Designing a minibinder against the W2 domain of eIF5

A tryptophan sits on a helical face of the W2 domain of eukaryotic translation initiation factor 5 from Dictyostelium discoideum, among phenylalanines, lysines and many acidic residues. This face is the target of a 67-residue minibinder. Every structure and outcome here is computed, and none is measured in the laboratory.

Target sequence: EEQDEDDEQEEGQEKESDPVSSISSFLETNPADQELMEKLDSVQEEFGLRSSATSKAAIEALCKNAENTIKFVKTQTALLKKISKRRDGKLGILLGFEELCVKDETLLKSIQGILKNLFDAGILTEENILKWYHQKAKSKVVIKACKDFIAWLETAEEEEEDE

Starting binder: MLESIARKLEYALSKPRRKPSPRALEEAREFIEYLERTGLEEEAEKMDADEIFVMYLRFLAEKREKQ

In silico complex, binder last:
């Protein structure tokens, strides 16, 4: 370990400098869902992340473009449920899709459909979405893009009957 | 054409693990009538269920604004 300061050489492997890059590199190994969940624990510890930031980074790494993201949401509900069960995982998912929408206008146009799919699959509850929308969301553009869905969500609860 | 749009919307409304209320079903019927009245059915026919649901959300929002 005395040579660690002089060991500037990168082997054939790249060492990732941020959580998203670390998770993205790991995904190239085509891991099983549980292996990814273990990697998220490792990344959280390695980078000293808050729990929501780990899940946010996971969403960013898993999703790369509008078609990939939309396909992911529709086809990977089991994985999304596992992520959502992490501490602050539901908020992390919402923050991740918010960040992706900031970077990609096509995805921004689809955010209401994405939220609907996550809600339908039971990954996010109404309470999760409303808390994010009213208290945690930071992007004015994303907040504006979600307003009609939020209005529907609040109205639909008023019409819901228990039996 | 309208039947196809209605099926896509009904699918979107039925995906929640909750049963659509009679009010929700009535609003869906109003939306379909709106599409016919305004000539939007050809545009909506080209949409998938997610897109139709978003159009429906806009319809509901405009309906509320007119009250």
């Amino acid at each position: 370990e005395e040579q660690d300061e002089d060991d500037e050489q990168e082997e054939g492997q790249e060492k990732e400098s941020d959580p998203v890059s670390s998770i993205s590199s790991f995904l190239e190994t085509n891991p099983a869902d549980q292996e990814l969940m273990e990697k998220l624990d490792s990344v959280q510890e390695e980078f000293g992340l808050r729990s929501s930031a780990t899940s946010k980074a996971a969403i960013e790494a898993l999703c790369k473009n509008a078609e990939n993201t939309i396909k992911f949401v529709k086809t990977q509900t089991a994985l999304l449920k596992k992520i959502s069960k992490r501490r602050d995982g539901k908020l992390g998912i919402l923050l991740g899709f918010e960040e992706l929408c900031v970077k990609d206008e096509t995805l921004l146009k689809s955010i209401q459909g994405i939220l609907k799919n996550l809600f339908d699959a039971g990954i996010l509850t109404e309470e999760n979405i409303l808390k994010w929308y009213h208290q945690k969301a930071k992007s004015k553009v994303v907040i504006k893009a979600c307003k009609d869905f939020i209005a529907w969500l609040e109205t639909a609860e008023e019409e819901e009957e228990d039996e | 054409m309208l039947e196809s749009i209605a099926r896509k919307l009904e699918y979107a409304l039925s995906k929640p693990r909750r049963k659509p209320s009679p009010r929700a079903l009535e609003e869906a019927r109003e939306f379909i009538e709106y599409l016919e009245r305004t000539g939007l059915e050809e545009e909506a026919e080209k949409m998938d269920a997610d897109e139709i649901f978003v159009m429906y959300l806009r319809f509901l929002a405009e309906k509320r604004e007119k009250q």

In the starting model, Phe53 and Leu57 of binder helix 4 rest against target Phe149 and Trp152, while binder Asp50 and Arg58 form salt bridges with target Lys74 and Asp148. Ala12 in binder helix 1 makes a backbone hydrogen bond to target Lys116. In the following loop, Pro16 meets target Phe119 and Asp120, Arg18 pairs with target Glu160, and Ser21 touches target Glu159. Throughout, residues numbered up to 67 are the binder's, and higher numbers are the target's.

What happens with tyrosine in place of Lys15 and lysine in place of Arg23? The mutant is predicted to bind worse than the start. In helix 1, Tyr15 turns glancing contacts into packing on target Asp120 and a backbone hydrogen bond to Lys116, while position 23 loses its faint touch on Glu159. The binder shifts and Leu57 leaves Trp152, which may outweigh the gains.

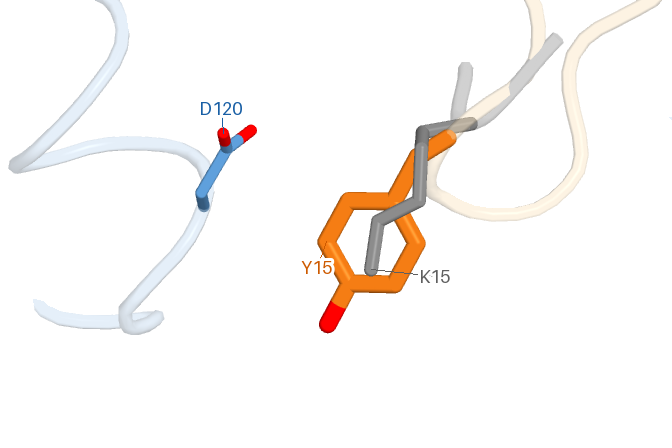
Tyrosine (orange, new) in place of Lys15 (gray, old), with Asp120 (blue, target). The close-ups each come from a single predicted structure, whose polar contacts are dashed; the text goes by what most predictions agree on, which may be fewer bonds.

How about arginine in place of Lys46 with phenylalanine in place of Tyr56? This pair is predicted to weaken binding. Position 46, in helix 3, makes no lasting contact either way, and position 56, in helix 4, stops grazing target Trp152. The binder moves, again separating Leu57 from Trp152, a plausible cost.

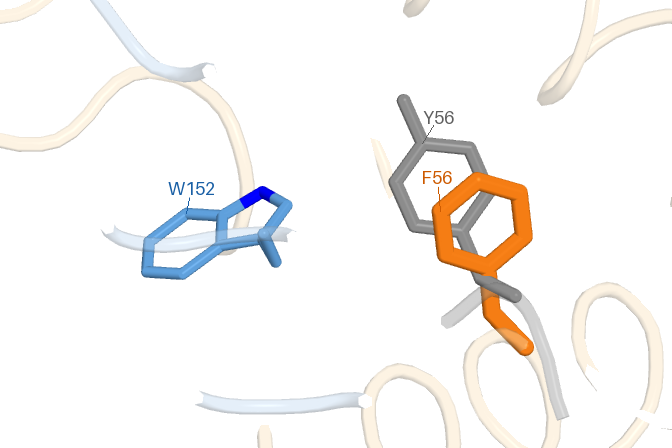
Phenylalanine in place of Tyr56, with target Trp152.

What if serine in place of Pro16 accompanies phenylalanine in place of Tyr56? Predicted binding is worse. Ser16 keeps proline's partners and adds a hydrogen bond to target Asp120, and Phe56 still grazes Trp152. Arg18 no longer lies against Glu160, but these small changes offer no clear explanation.

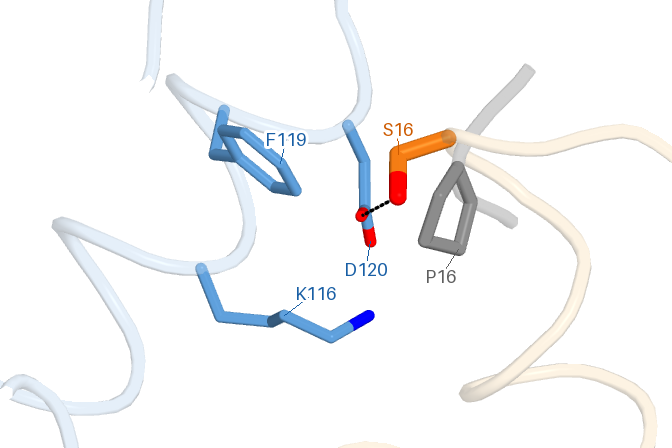
Serine in place of Pro16, with target Lys116, Phe119 and Asp120.

What comes of histidine in place of Pro16 and tryptophan in place of Tyr56? The mutant is expected to bind worse. His16 hydrogen-bonds to the backbone of target Asp120 but gives up Phe119, and Trp56 settles against Trp152. The binder shifts and Leu57 loses Phe149, suggesting that the larger rings disturb the existing hydrophobic fit.

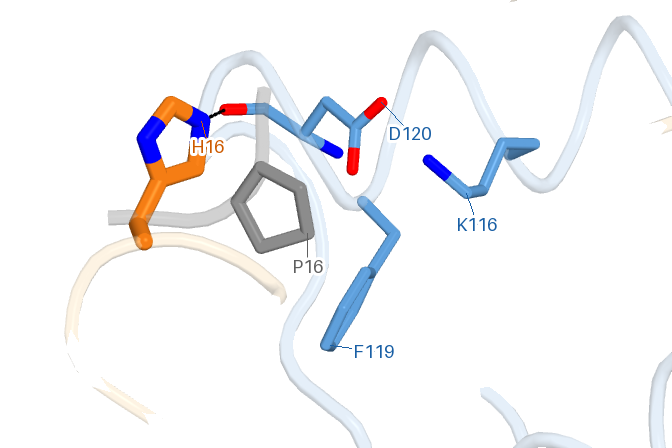
Histidine in place of Pro16, with target Lys116, Phe119 and Asp120.

How do glutamate in place of Phe53 and glycine in place of Tyr56 fare? They are predicted to weaken binding greatly, and the binder cannot be placed reliably. Phe53 lay against target Lys116, Phe149 and Trp152, a largely nonpolar patch where a carboxylate would be costly to bury. Glycine may also loosen helix 4, so neither mutation takes the blame alone.

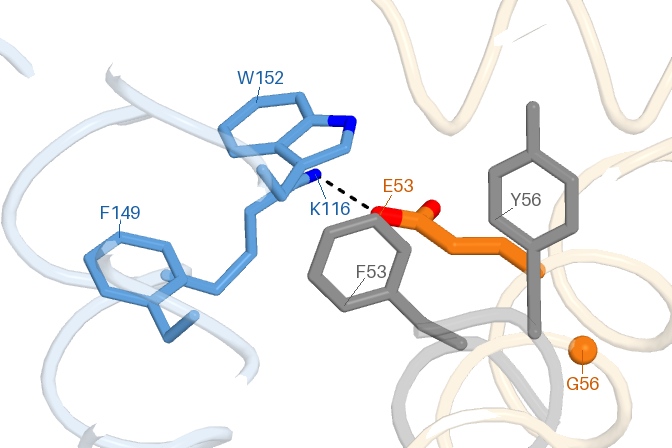
Glutamate in place of Phe53 and glycine in place of Tyr56, with target Lys116, Phe149 and Trp152.

What about glycine in place of Arg18 with phenylalanine in place of Tyr56? This mutant is predicted to bind better and becomes the best design so far, carrying both mutations forward. The salt bridge to target Glu160 disappears, as do the light touch of position 56 on Trp152 and the contact of Ser21 with Glu159. Lost contacts do not explain a gain, though glycine might relieve strain in the loop.

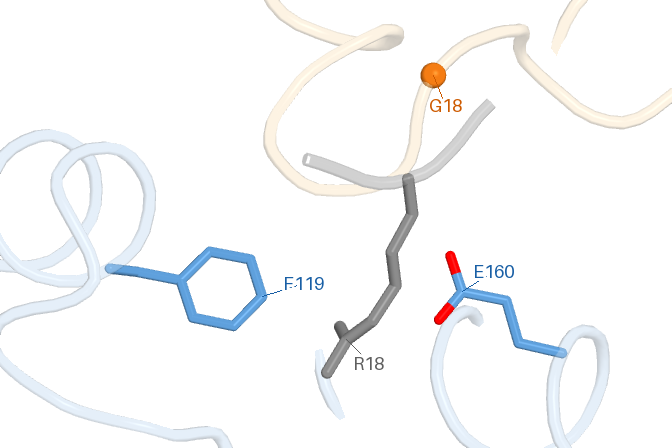
Glycine in place of Arg18, with target Phe119 and Glu160.

On this new background, what do methionine in place of Glu10 and arginine in place of Glu26 do? They are predicted to weaken binding. Neither position, in helices 1 and 2, holds the target before or after. Yet the binder shifts, parting Leu13 from target Trp152 and Pro16 from Phe119, perhaps in response to its altered charge.

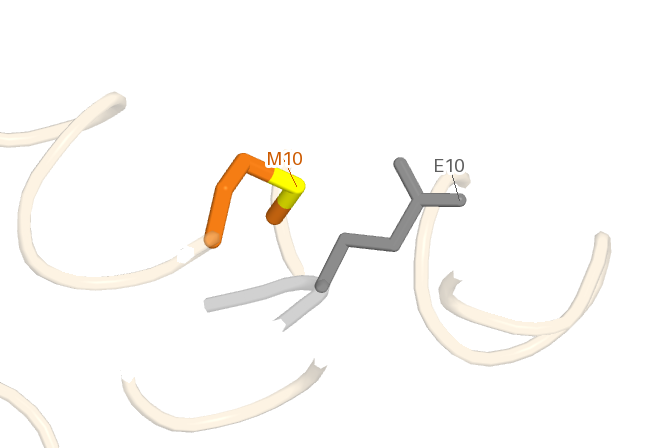
Methionine in place of Glu10, with no target residue near enough to draw.

What follows from serine in place of Pro16 and asparagine in place of Ala24? Predicted binding is far worse. Position 16 trades target Phe119 for a hydrogen bond to Asp120, and Asn24 in helix 2 just reaches Trp152. Asp50 loses a hydrogen bond to Asn117 and Arg58 its bridge to Asp148, which may contribute.

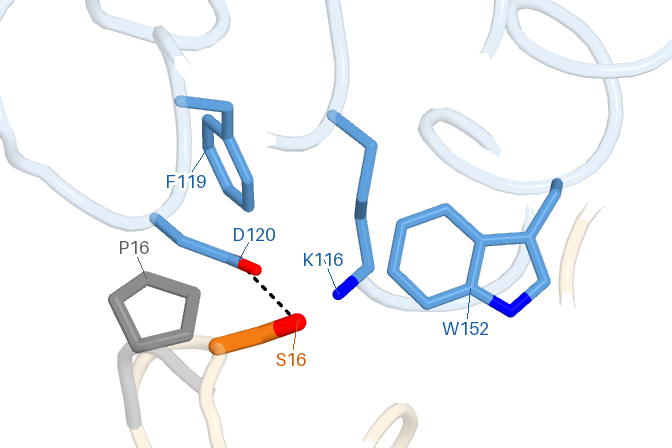
Serine in place of Pro16, with target Lys116, Phe119, Asp120 and Trp152.

What is the effect of alanine in place of Glu45 and glycine in place of Ala61? Predicted binding is about unchanged, and neither is kept. Position 45 stays off the interface, and position 61 still skims target Asp148. The same Asp50 and Arg58 links vanish here too, amid gains that include an Arg64 bridge to Asp148, which may compensate.

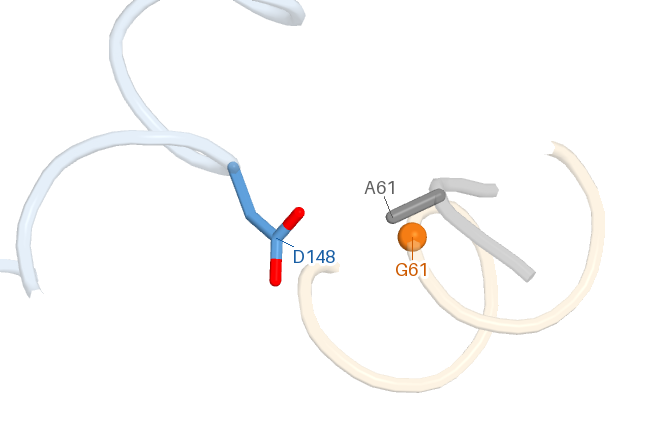
Glycine in place of Ala61, with target Asp148.

How does the binder respond to phenylalanine in place of Pro16 and histidine in place of Asp50? It is predicted to bind far worse, with no dependable placement. Asp50 engaged target Lys74 and Asn117, and histidine lacks its negative charge. Phenylalanine might also crowd the spot where proline met Phe119; the effects cannot be separated.

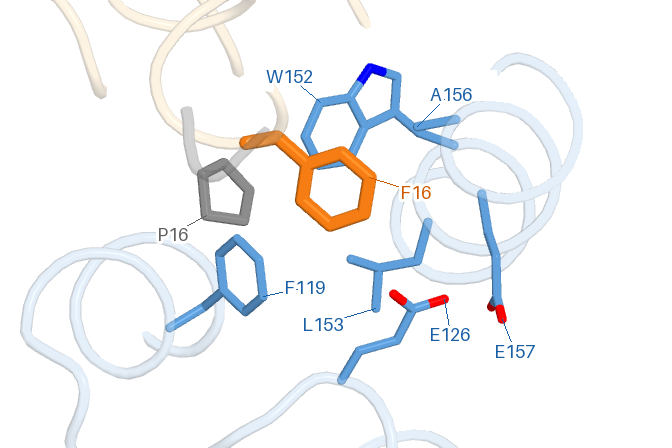
Phenylalanine in place of Pro16, with target residues including Phe119, Glu126 and Trp152.

What about serine in place of Pro16 with arginine in place of Lys46? The pair is predicted to weaken binding. Ser16 retains target Phe119 and adds Asp120, while position 46 remains out of contact. The contacts leave this result unexplained.

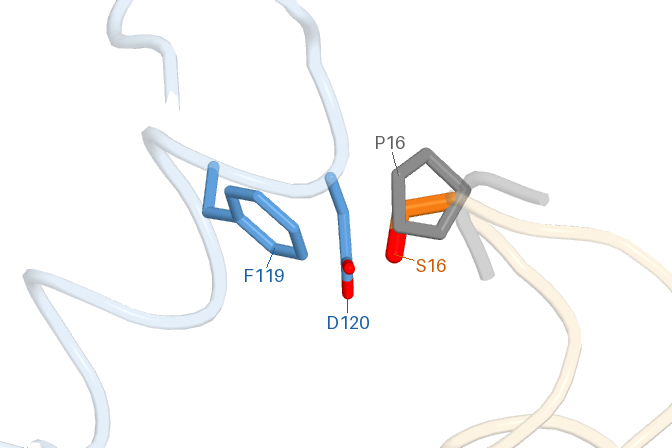
Serine in place of Pro16, with target Phe119 and Asp120.

And methionine in place of Ala12 with serine in place of Pro16? These are predicted to strengthen binding, and both enter the best design so far. Met12 preserves the backbone hydrogen bond to target Lys116, while position 16 moves from Phe119 to Asp120. Binder Lys15 gains a hydrogen bond to Asn117 and a salt bridge to Asp120. This polar network may be the benefit, and serine's earlier showings suggest that its value depends on context.

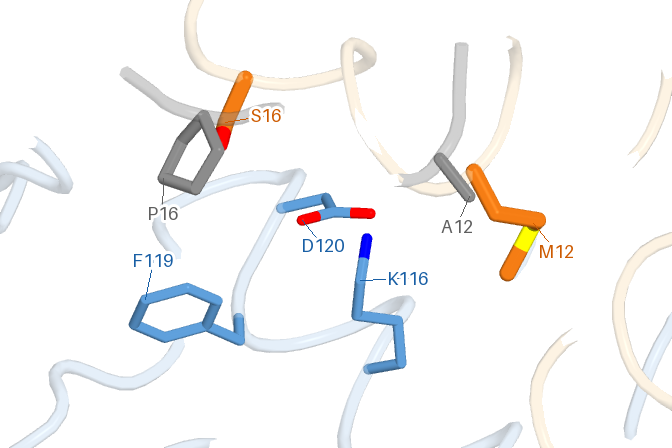
Serine in place of Pro16 and methionine in place of Ala12, with target Lys116, Phe119 and Asp120.

What changes with methionine in place of Glu10 and valine in place of Leu35? The mutant is predicted to bind slightly better, and both mutations are carried forward. Neither position, in helices 1 and 2, has a lasting target contact before or after, so any benefit is presumably indirect.

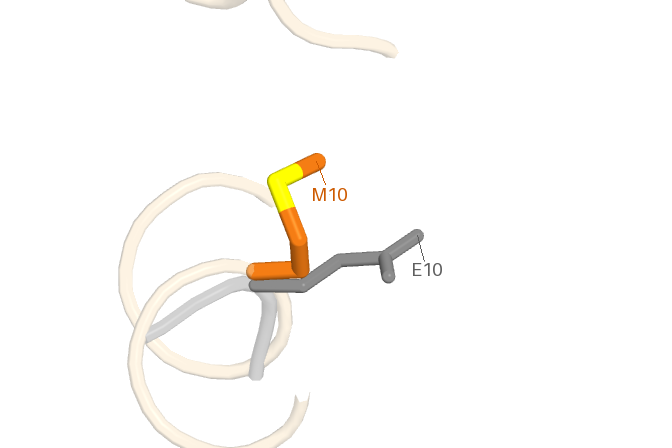
Methionine in place of Glu10, with no target residue within drawing range.

How do asparagine in place of Ala24 and glycine in place of Ala61 perform? Binding is predicted to be worse than for the best design so far. Asn24 newly brushes target Trp152 and Glu159, and position 61 still skims Asp148. Arg58 loses its bridge to Asp148, a possible cause.

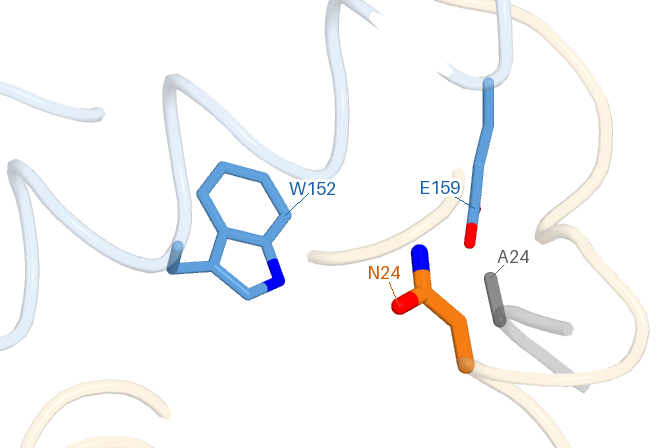
Asparagine in place of Ala24, with target Trp152 and Glu159.

What results from glycine in place of Ala6 and glycine in place of Ala61? Together they are predicted to weaken binding. Position 6 stays clear of the target and position 61 stays marginal, but Arg58 again loses Asp148. Glycine favors helices less than alanine does, so having two may matter, although Gly61 was tolerated alongside Ala45.

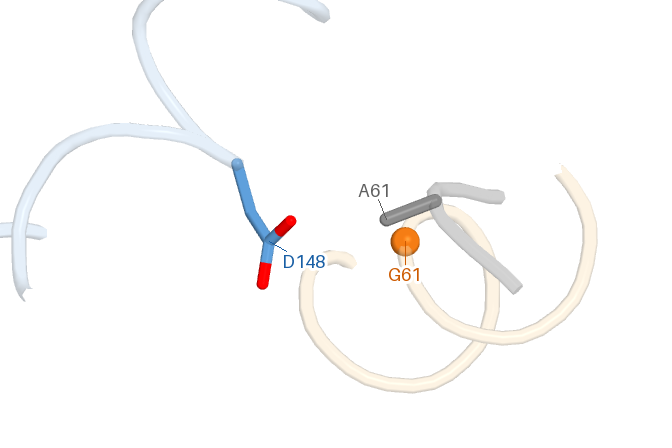
Glycine in place of Ala61, with target Asp148.

What do asparagine in place of Ala24 and arginine in place of Glu26 bring? Predicted binding stays about level, and neither is kept. Asn24 gains only a faint touch on target Trp152, and position 26 remains off the interface. New contacts from binder Arg17 and Lys19 to the target's acidic tail bring no evident net benefit.

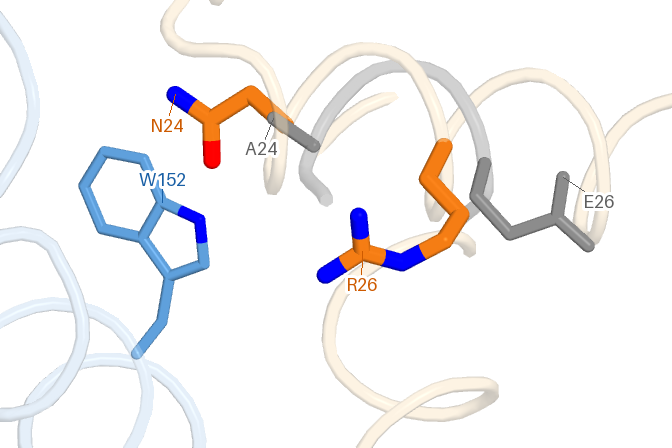
Asparagine in place of Ala24 and arginine in place of Glu26, with target Trp152.

The best design overall carries Met10, Met12, Ser16, Gly18, Val35 and Phe56. It is predicted to bind far better than the start, with a confidently modelled interface.

Final binder: MLESIARKLMYMLSKSRGKPSPRALEEAREFIEYVERTGLEEEAEKMDADEIFVMFLRFLAEKREKQ

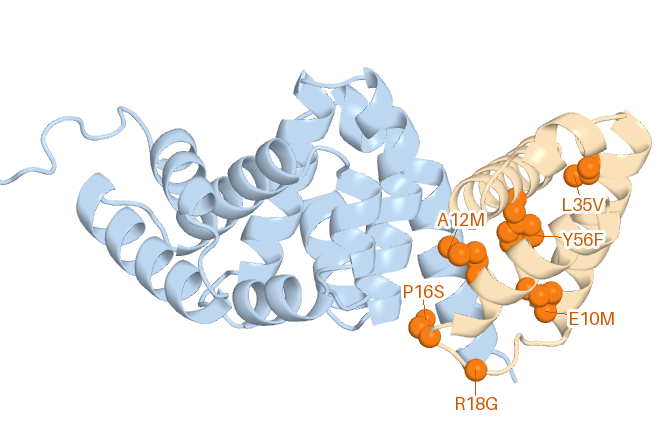
The final complex, with the target pale blue, the binder pale orange and side chains that differ from the start as orange spheres.

The predictions favor a hydrophobic center on binder helix 4, with aromatic Phe53 and aliphatic Leu57 covering target Phe149 and Trp152. Complementary charges flank it: an acid at position 50 for target Lys74 and Asn117, and a base at 58 for Asp148. Helix 1 and the loop supply a backbone hydrogen bond from position 12 to Lys116, a lysine at 15 for Asn117 and Asp120, and an arginine at 17 for Phe119 and Glu126. A small polar serine at 16 suits Asp120, though it is favored only alongside Met12.

Binder Ser21 and Arg23 reach target Glu159, but extra contacts with the acidic tail do not reliably improve predicted binding. With the caution that every mutation comes in a pair, the predictions argue against a charge at 53, loss of the acid at 50, bulky rings at 16, glycines within helices, and shifts that pull Leu57 off the target's aromatic residues.